# Designing a minibinder against MshP

The binder covers a largely helical face of MshP, from Photobacterium damselae subsp. damselae, where charged and nonpolar side chains mingle beside an aromatic loop.

Target sequence: MTKIGWSSQNTTTKEVLAERAWLTAHSANEVLLTQIFPLGQPHNSDETACKALLFKPQDWFNCEAKVSCESRKISHDHQQITEYKLSSTATCGSKNITMIRTQEVWARGVK

Starting design, a 93-residue minibinder: QFKKLKPGTVTVKLKGKPPIKVILSGTAPIYKSEKDGNYYAIHTLDKDDIDKDSKLKSMILILVHDKNFNLLSATEIIVFKDGKIEVNTQKKN

Predicted complex (target, then binder):
Amino acid sequence: MTKIGWSSQNTTTKEVLAERAWLTAHSANEVLLTQIFPLGQPHNSDETACKALLFKPQDWFNCEAKVSCESRKISHDHQQITEYKLSSTATCGSKNITMIRTQEVWARGVK
Amino acid sequence: QFKKLKPGTVTVKLKGKPPIKVILSGTAPIYKSEKDGNYYAIHTLDKDDIDKDSKLKSMILILVHDKNFNLLSATEIIVFKDGKIEVNTQKKN
């Protein structure tokens, strides 16, 4: 047991960085989801937002989020269903402490 | 028109058009302001998402993006169980 003092300070910082990382990953997915399903245009999903990955990396409070998006189309009874899988990984760090969080979201657009 | 939606799947029906199903996260949707065209989001960390042993009581992230989803500002509000509140704001150039 040789982590005295260091562990106490790291625990407080880790707690803030961990939750910040989770919120950062979550917000990145929400931004991309809003680009796929634009507000005020509810009848179309924009697969181009997923395919081209139009979301720019976000960095704030020493955090960086990267997002990936996958999509596929399914045709059923004259309806086209587009399924989306979004995955965001946020890395928040300061000096010797780095916290990483990943969030996945699934969504469907039905034409 | 979308405003704020509950978590889960939402079906939007338009006249003469196929229904649209949208699956939204359960935390905080993004809102578009009709005044300036910017996107406003409030993301809140729920009690159930925070470890029981954590010193944090709550954490809130407020984001403002422009029409092209470039980040304009980020505000972080950290509420500790001991009553301390920390507010940090970062504006993009």

All structures and effects on binding here are computational judgements, not measurements. Each candidate adds mutations to the best design so far, called the template, and is compared with it. Mutated positions always belong to the binder.

## 1. Positions 71 and 74

With L to A at position 71 and A to E at position 74, the modelled interaction gets weaker. In the template, both residues touch target W60, and A74 also meets target F61. The candidate cannot be placed reliably, but less nonpolar surface and a charge beside these rings could both be costly.

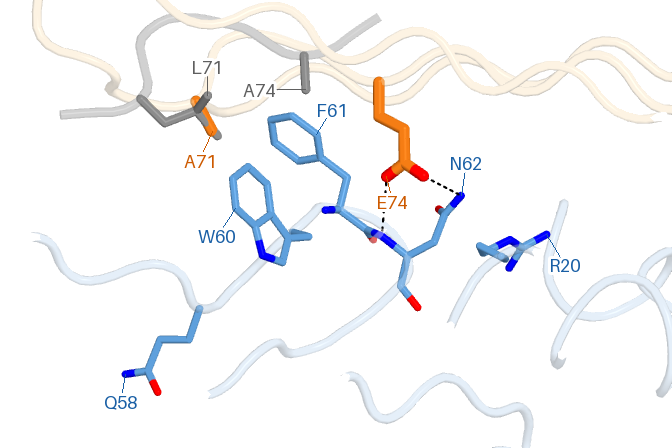
Mutations at 71 and 74 near target W60 and F61, with old side chains gray, new ones orange and target residues blue. Each close-up shows one of several predicted models, with close polar atoms joined by dashes; a bond that most other predictions lack is treated as absent in the text.

## 2. Positions 21 and 76

K to W at position 21 and E to L at position 76 weaken the modelled interaction. Binder K21 has no regular partner, whereas E76 forms a salt bridge with target R20 and touches target F61. The new arrangement is uncertain, though leucine cannot supply that charge pairing.

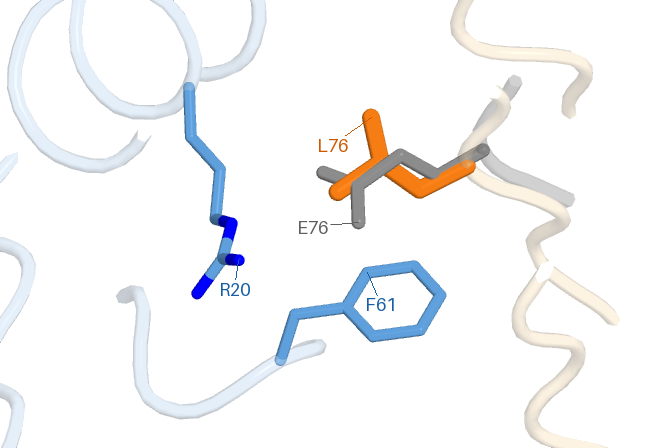
E to L at position 76, with target R20 and F61.

## 3. Positions 74 and 88

This candidate carries A to Y at position 74 and N to L at position 88, and its modelled interaction is weaker. Both original strand residues lie against target F61. No dependable structure emerges; tyrosine may be too large for the space alanine fills.

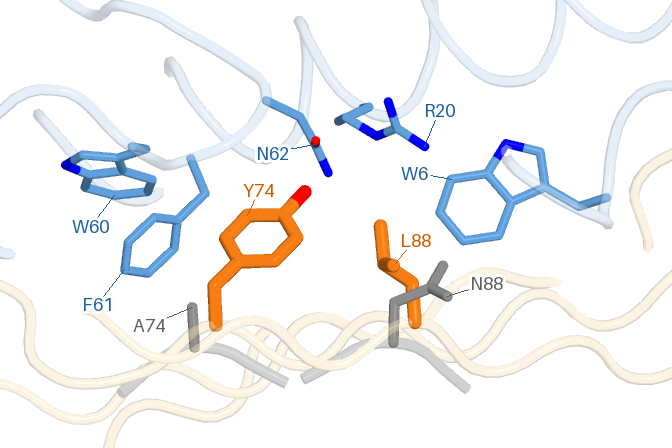
Mutations at 74 and 88 near target W60 and F61.

## 4. Positions 21 and 69

K to W at position 21, paired with F to V at position 69, makes the modelled interaction much weaker. Only F69 has consistent contacts, with target V31, T34 and Q35. Valine may be too short to cover that patch, although the candidate's placement is unresolved.

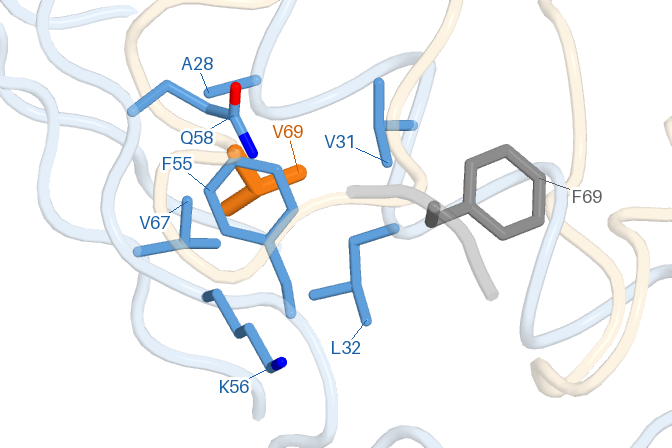
F to V at position 69, overlaid on the template's pose near target V31 and K56.

## 5. Positions 53 and 76

After D to P at position 53 and E to F at position 76, the modelled interaction weakens sharply. Binder D53 only grazes target E15, while E76 pairs with target R20. No trustworthy pose results. Losing that salt bridge is again a plausible cause, but proline could also distort its loop.

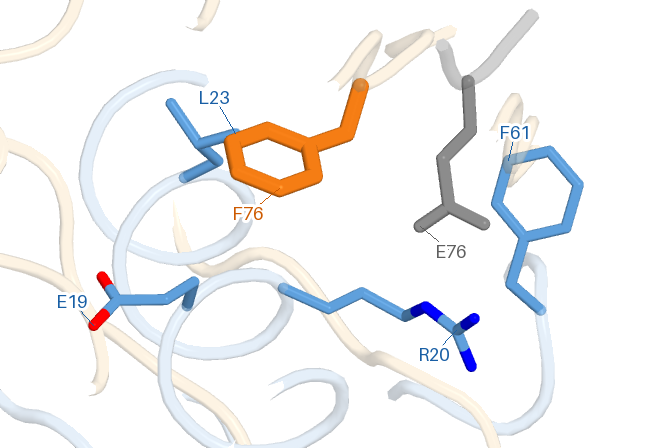
E to F at position 76, overlaid on the template's pose near target R20 and F61.

## 6. Positions 20 and 28

I to R at position 20 and A to G at position 28 leave the modelled interaction far weaker. Binder I20 has no stable contact, and A28 just brushes target H26 and E30. The candidate docks unreliably, and these sparse contacts do not explain why.

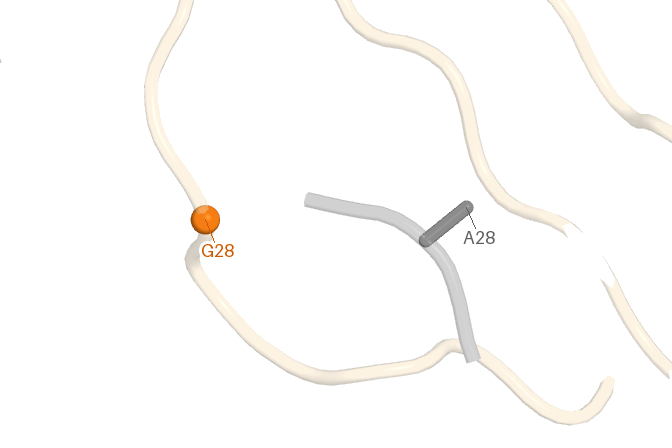
A to G at position 28, overlaid on the template's pose, with no target residue close enough to draw.

## 7. Positions 59 and 61

The mutations are M to L at position 59 and L to V at position 61; the modelled interaction gets weaker. Binder M59 lies across target E19, R20 and L23, and binder L61 touches target L23 and W60. The new fit is uncertain, but shorter, differently branched side chains may fill this space poorly.

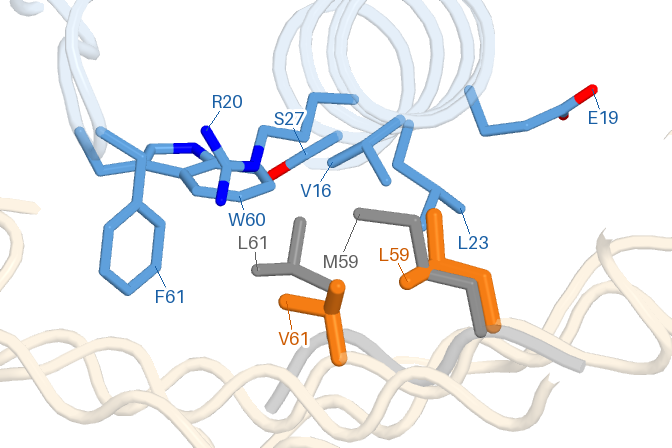
Mutations at 59 and 61, with target E19, R20, L23 and W60.

## 8. Positions 17 and 56

Combining K to F at position 17 with L to F at position 56 weakens the modelled interaction. Binder K17 has no lasting contact, while L56 nestles against target E15, V16 and E19. A rigid ring might crowd that helix, though there is no reliable pose to check.

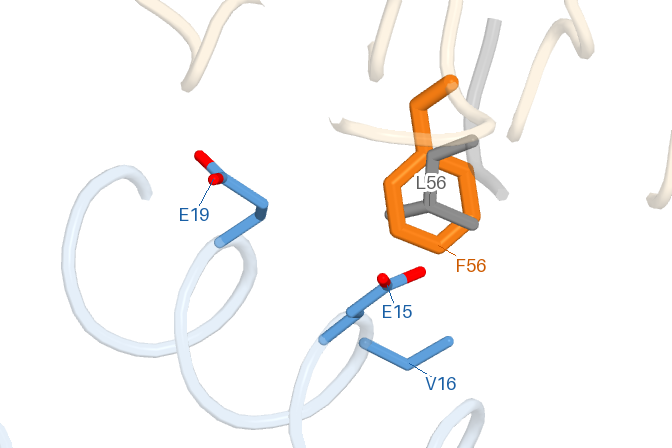
L to F at position 56, with target E15, V16 and E19.

## 9. Positions 23 and 55

With I to M at position 23 and K to L at position 55, the modelled interaction is about unchanged. The binder shifts, and position 23 loses its faint contact with the target's C-terminal stretch. Binder L55 gives up lysine's hydrogen bond to target T12 but keeps the backbone hydrogen bond to target E15 and rests against that residue. Lysine's charge seems dispensable, but the template stays.

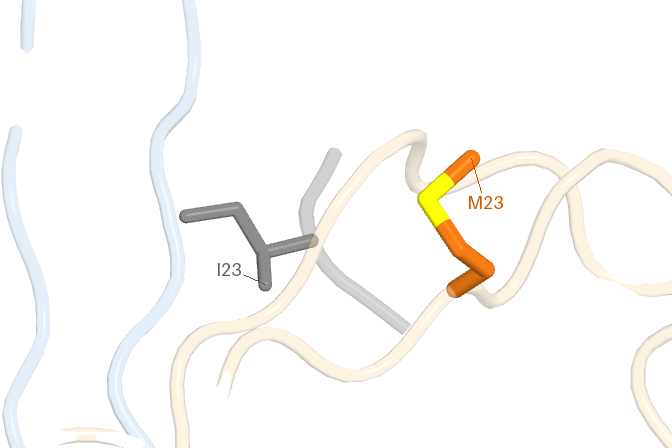
I to M at position 23, with the old binder overlaid on the new pose and no target residue close enough to draw.

## 10. Positions 20 and 43

I to Y at position 20 and H to W at position 43 give a weaker modelled interaction. Binder I20 lacks a regular partner, but H43 sits against target H26, S27 and E30. Tryptophan may be too bulky there; the candidate's position remains in doubt.

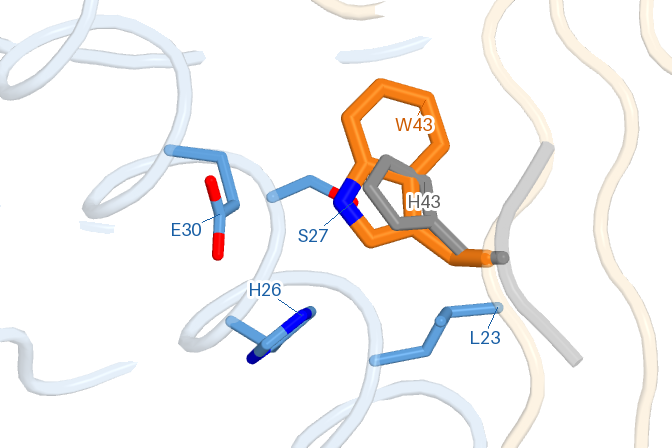
H to W at position 43, with target H26, S27 and E30.

## 11. Positions 21 and 71

When K to E at position 21 joins L to D at position 71, the modelled interaction gets much weaker. Of the original pair, only L71 consistently touches the target, at W60. No credible pose is found. Aspartate would pay to shed water against that ring, which may contribute.

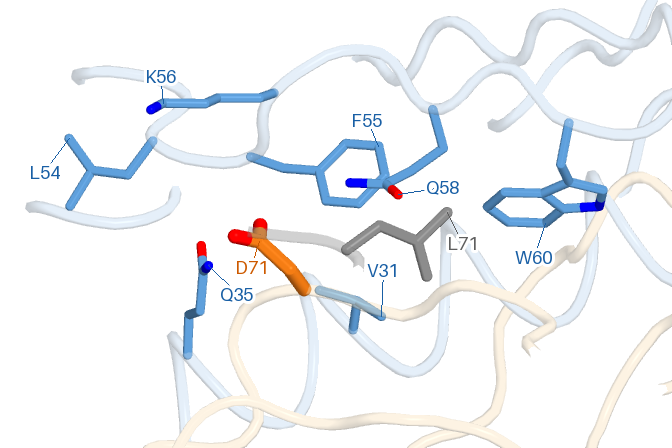
L to D at position 71, overlaid on the template's pose near target Q58 and W60.

## 12. Positions 2 and 55

F to E at position 2 and K to S at position 55 greatly weaken the modelled interaction. Binder F2 has no firm contact, and K55 hydrogen-bonds to target T12 and E15. The new placement is unclear. Since leucine is tolerated at 55, serine may be too small, or losing F2 may unsettle the binder.

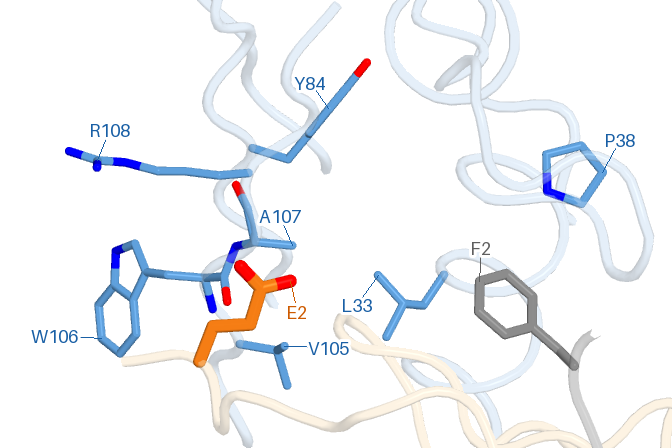
F to E at position 2, overlaid on the template's pose near target W106, A107 and R108.

## 13. Positions 23 and 69

Here I to F at position 23 accompanies F to L at position 69, and the modelled interaction weakens. Binder I23 is marginal to the interface, while F69 covers target V31, T34 and Q35. The pose is unreliable, but this result and candidate 4 both suggest that the patch prefers a broad ring.

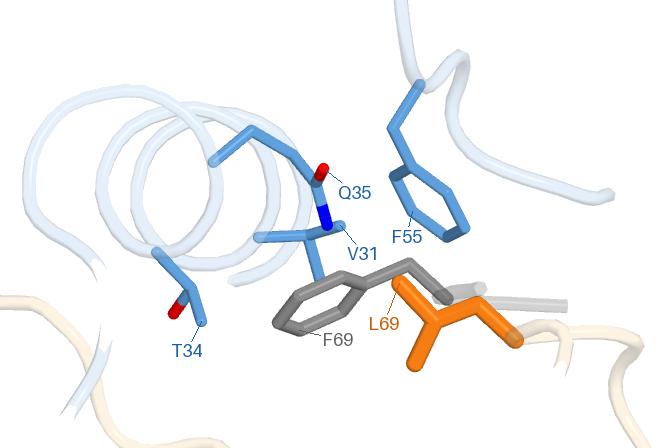
F to L at position 69, with target V31, T34 and Q35.

## 14. Positions 1 and 45

With Q to M at position 1 and L to R at position 45, the modelled interaction gets much stronger. Position 1 has no steady partner before or after. Binder L45 touches target E19, W22 and L23; R45 keeps the W22 and L23 contacts and forms a salt bridge with E19. Arginine probably suits this mixed site because its stem is nonpolar and its tip positive, although it is not tested alone.

The binder also moves, bringing its I50 against target E19 and taking its F80 off target V16. This candidate becomes the template.

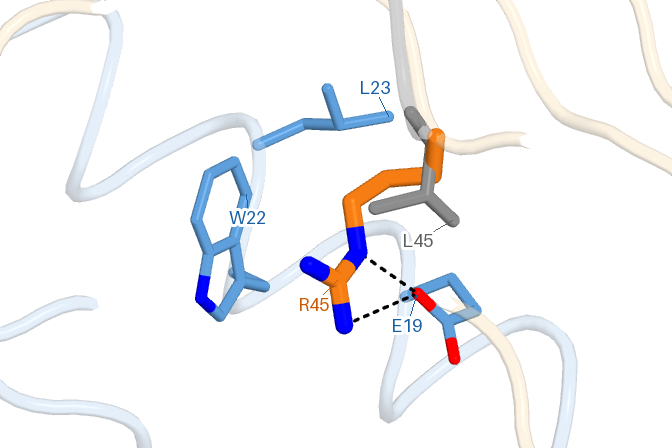
L to R at position 45, with target E19, W22 and L23.

## 15. Positions 87 and 90

V to I at position 87 and Q to E at position 90 leave the modelled interaction essentially level. Position 87 engages the target in neither design. Despite a shift in pose, binder E90 keeps glutamine's contacts with target W60 and F61, including the hydrogen bond to the F61 backbone. Similar shape probably explains the tolerance. Neither mutation is kept.

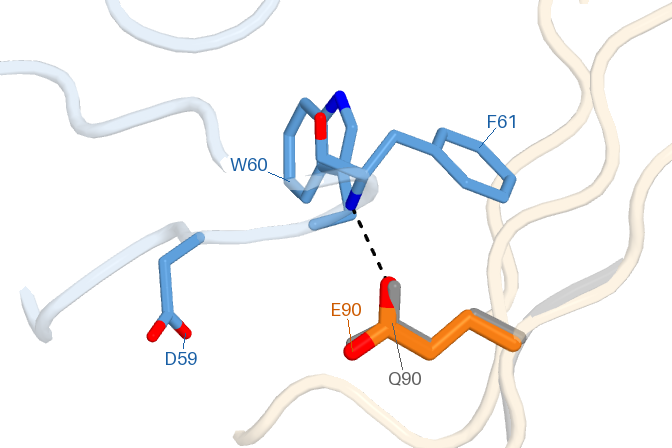
Q to E at position 90, with target D59, W60 and F61.

## 16. Positions 7 and 43

After P to D at position 7 and H to L at position 43, the modelled interaction hardly changes. Position 7 remains without a partner. In a shifted pose, binder L43 still meets target H26 and S27 but loses target E30, suggesting that a medium-sized side chain suffices. The template stands.

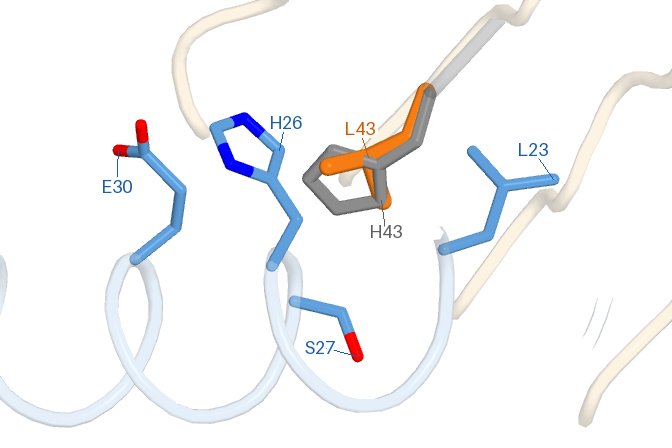
H to L at position 43, with target H26, S27 and E30.

## 17. Positions 55 and 59

K to R at position 55 and M to R at position 59 make the modelled interaction far weaker. Binder K55 has a backbone hydrogen bond with target E15, and M59 contacts target E19, R20 and L23. No convincing pose results. Arginine at 59 would put positive charge near target R20 and nonpolar L23, a possible penalty.

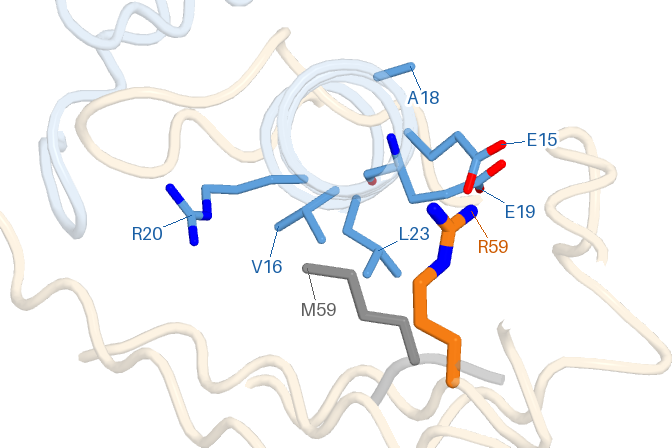
M to R at position 59, overlaid on the template's pose near target E19, R20 and L23.

## 18. Positions 27 and 71

This candidate has T to G at position 27 and L to P at position 71, and the modelled interaction gets stronger. Glycine drops threonine's slight contact with target H26 and E30. Binder P71 keeps leucine's contact with target W60 and adds target Q58. Unlike alanine or aspartate, proline offers a nonpolar ring and stiffens the loop, which may help, though glycine could contribute too.

As the pose adjusts, binder K92 meets target W60, binder L61 and L63 leave it, and binder H65 loses a hydrogen bond to target Q58. Both mutations enter the template.

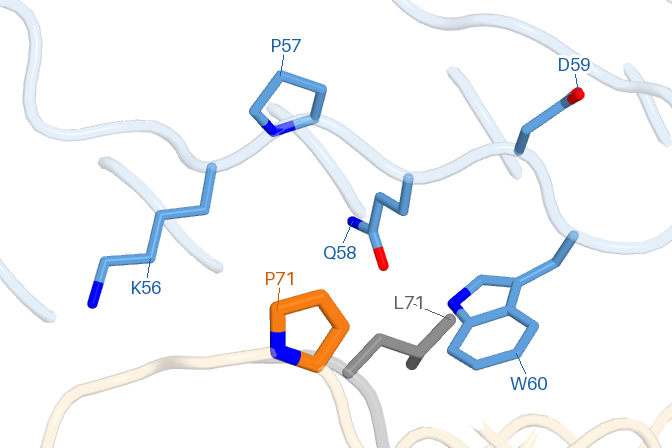
L to P at position 71, with target Q58 and W60.

## 19. Positions 44 and 55

With T to I at position 44 and K to R at position 55, the modelled interaction holds about steady. Position 44 still only skims target L23. Binder R55 keeps lysine's contacts with target E15, adds a salt bridge to it and hydrogen-bonds to target T13. Binder F2 and S25 also reach target A107 and L39, respectively.

These additions bring no predicted gain, perhaps because exposed polar pairs compete with water, and neither mutation is kept. The tolerance of R55 points toward R59 as the problem in candidate 17, albeit on a different template.

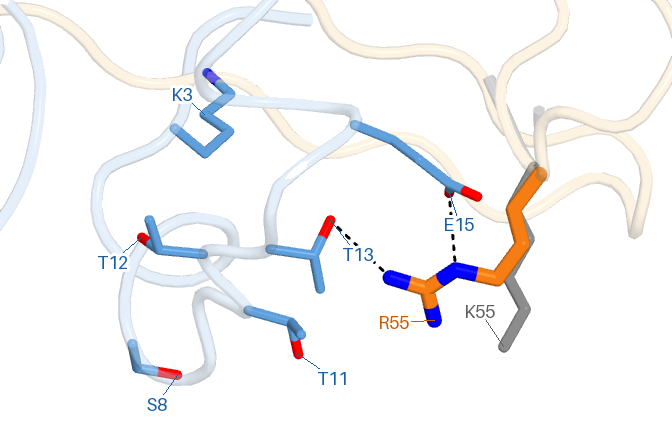
K to R at position 55, with target T13 and E15.

## The resulting design

Candidate 18 is the best overall, carrying M1, G27, R45 and P71. Its interface is confidently predicted, and its modelled interaction is much stronger than the starting design's.

Final sequence: MFKKLKPGTVTVKLKGKPPIKVILSGGAPIYKSEKDGNYYAIHTRDKDDIDKDSKLKSMILILVHDKNFNPLSATEIIVFKDGKIEVNTQKKN

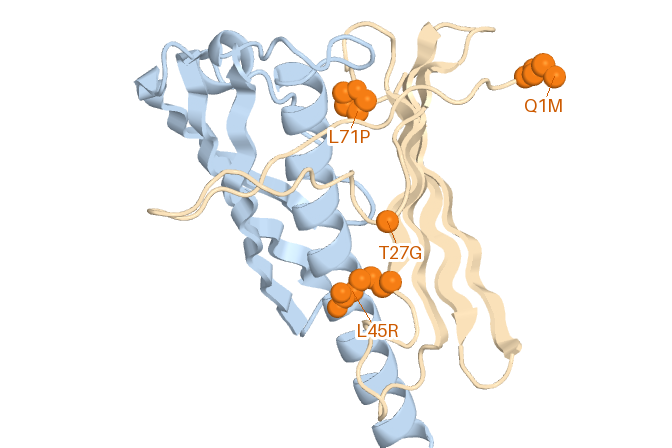
The final complex, with the target pale blue, the binder pale orange and side chains that differ from the start as orange spheres.

## What MshP favors in a binder

Because mutations come in pairs, these preferences are inferences. Along the target helix, the predictions favor complementary charges: arginine at binder position 45 for target E19, and glutamate at 76 for target R20. They also favor keeping binder L56, M59 and L61 as a nonpolar cover over target V16 and L23, and binder F69 against target T34 and Q35.

At target W60 and F61, they favor proline at binder position 71, small alanine at 74, and glutamine or glutamate at 90 to bond with the backbone. Binder position 43 accepts histidine or leucine, and 55 accepts lysine, leucine or arginine.

The predictions argue against charge at binder positions 59, 71 and 74, large rings at 43, 56 and 74, a smaller side chain at 69, and a nonpolar one at 76.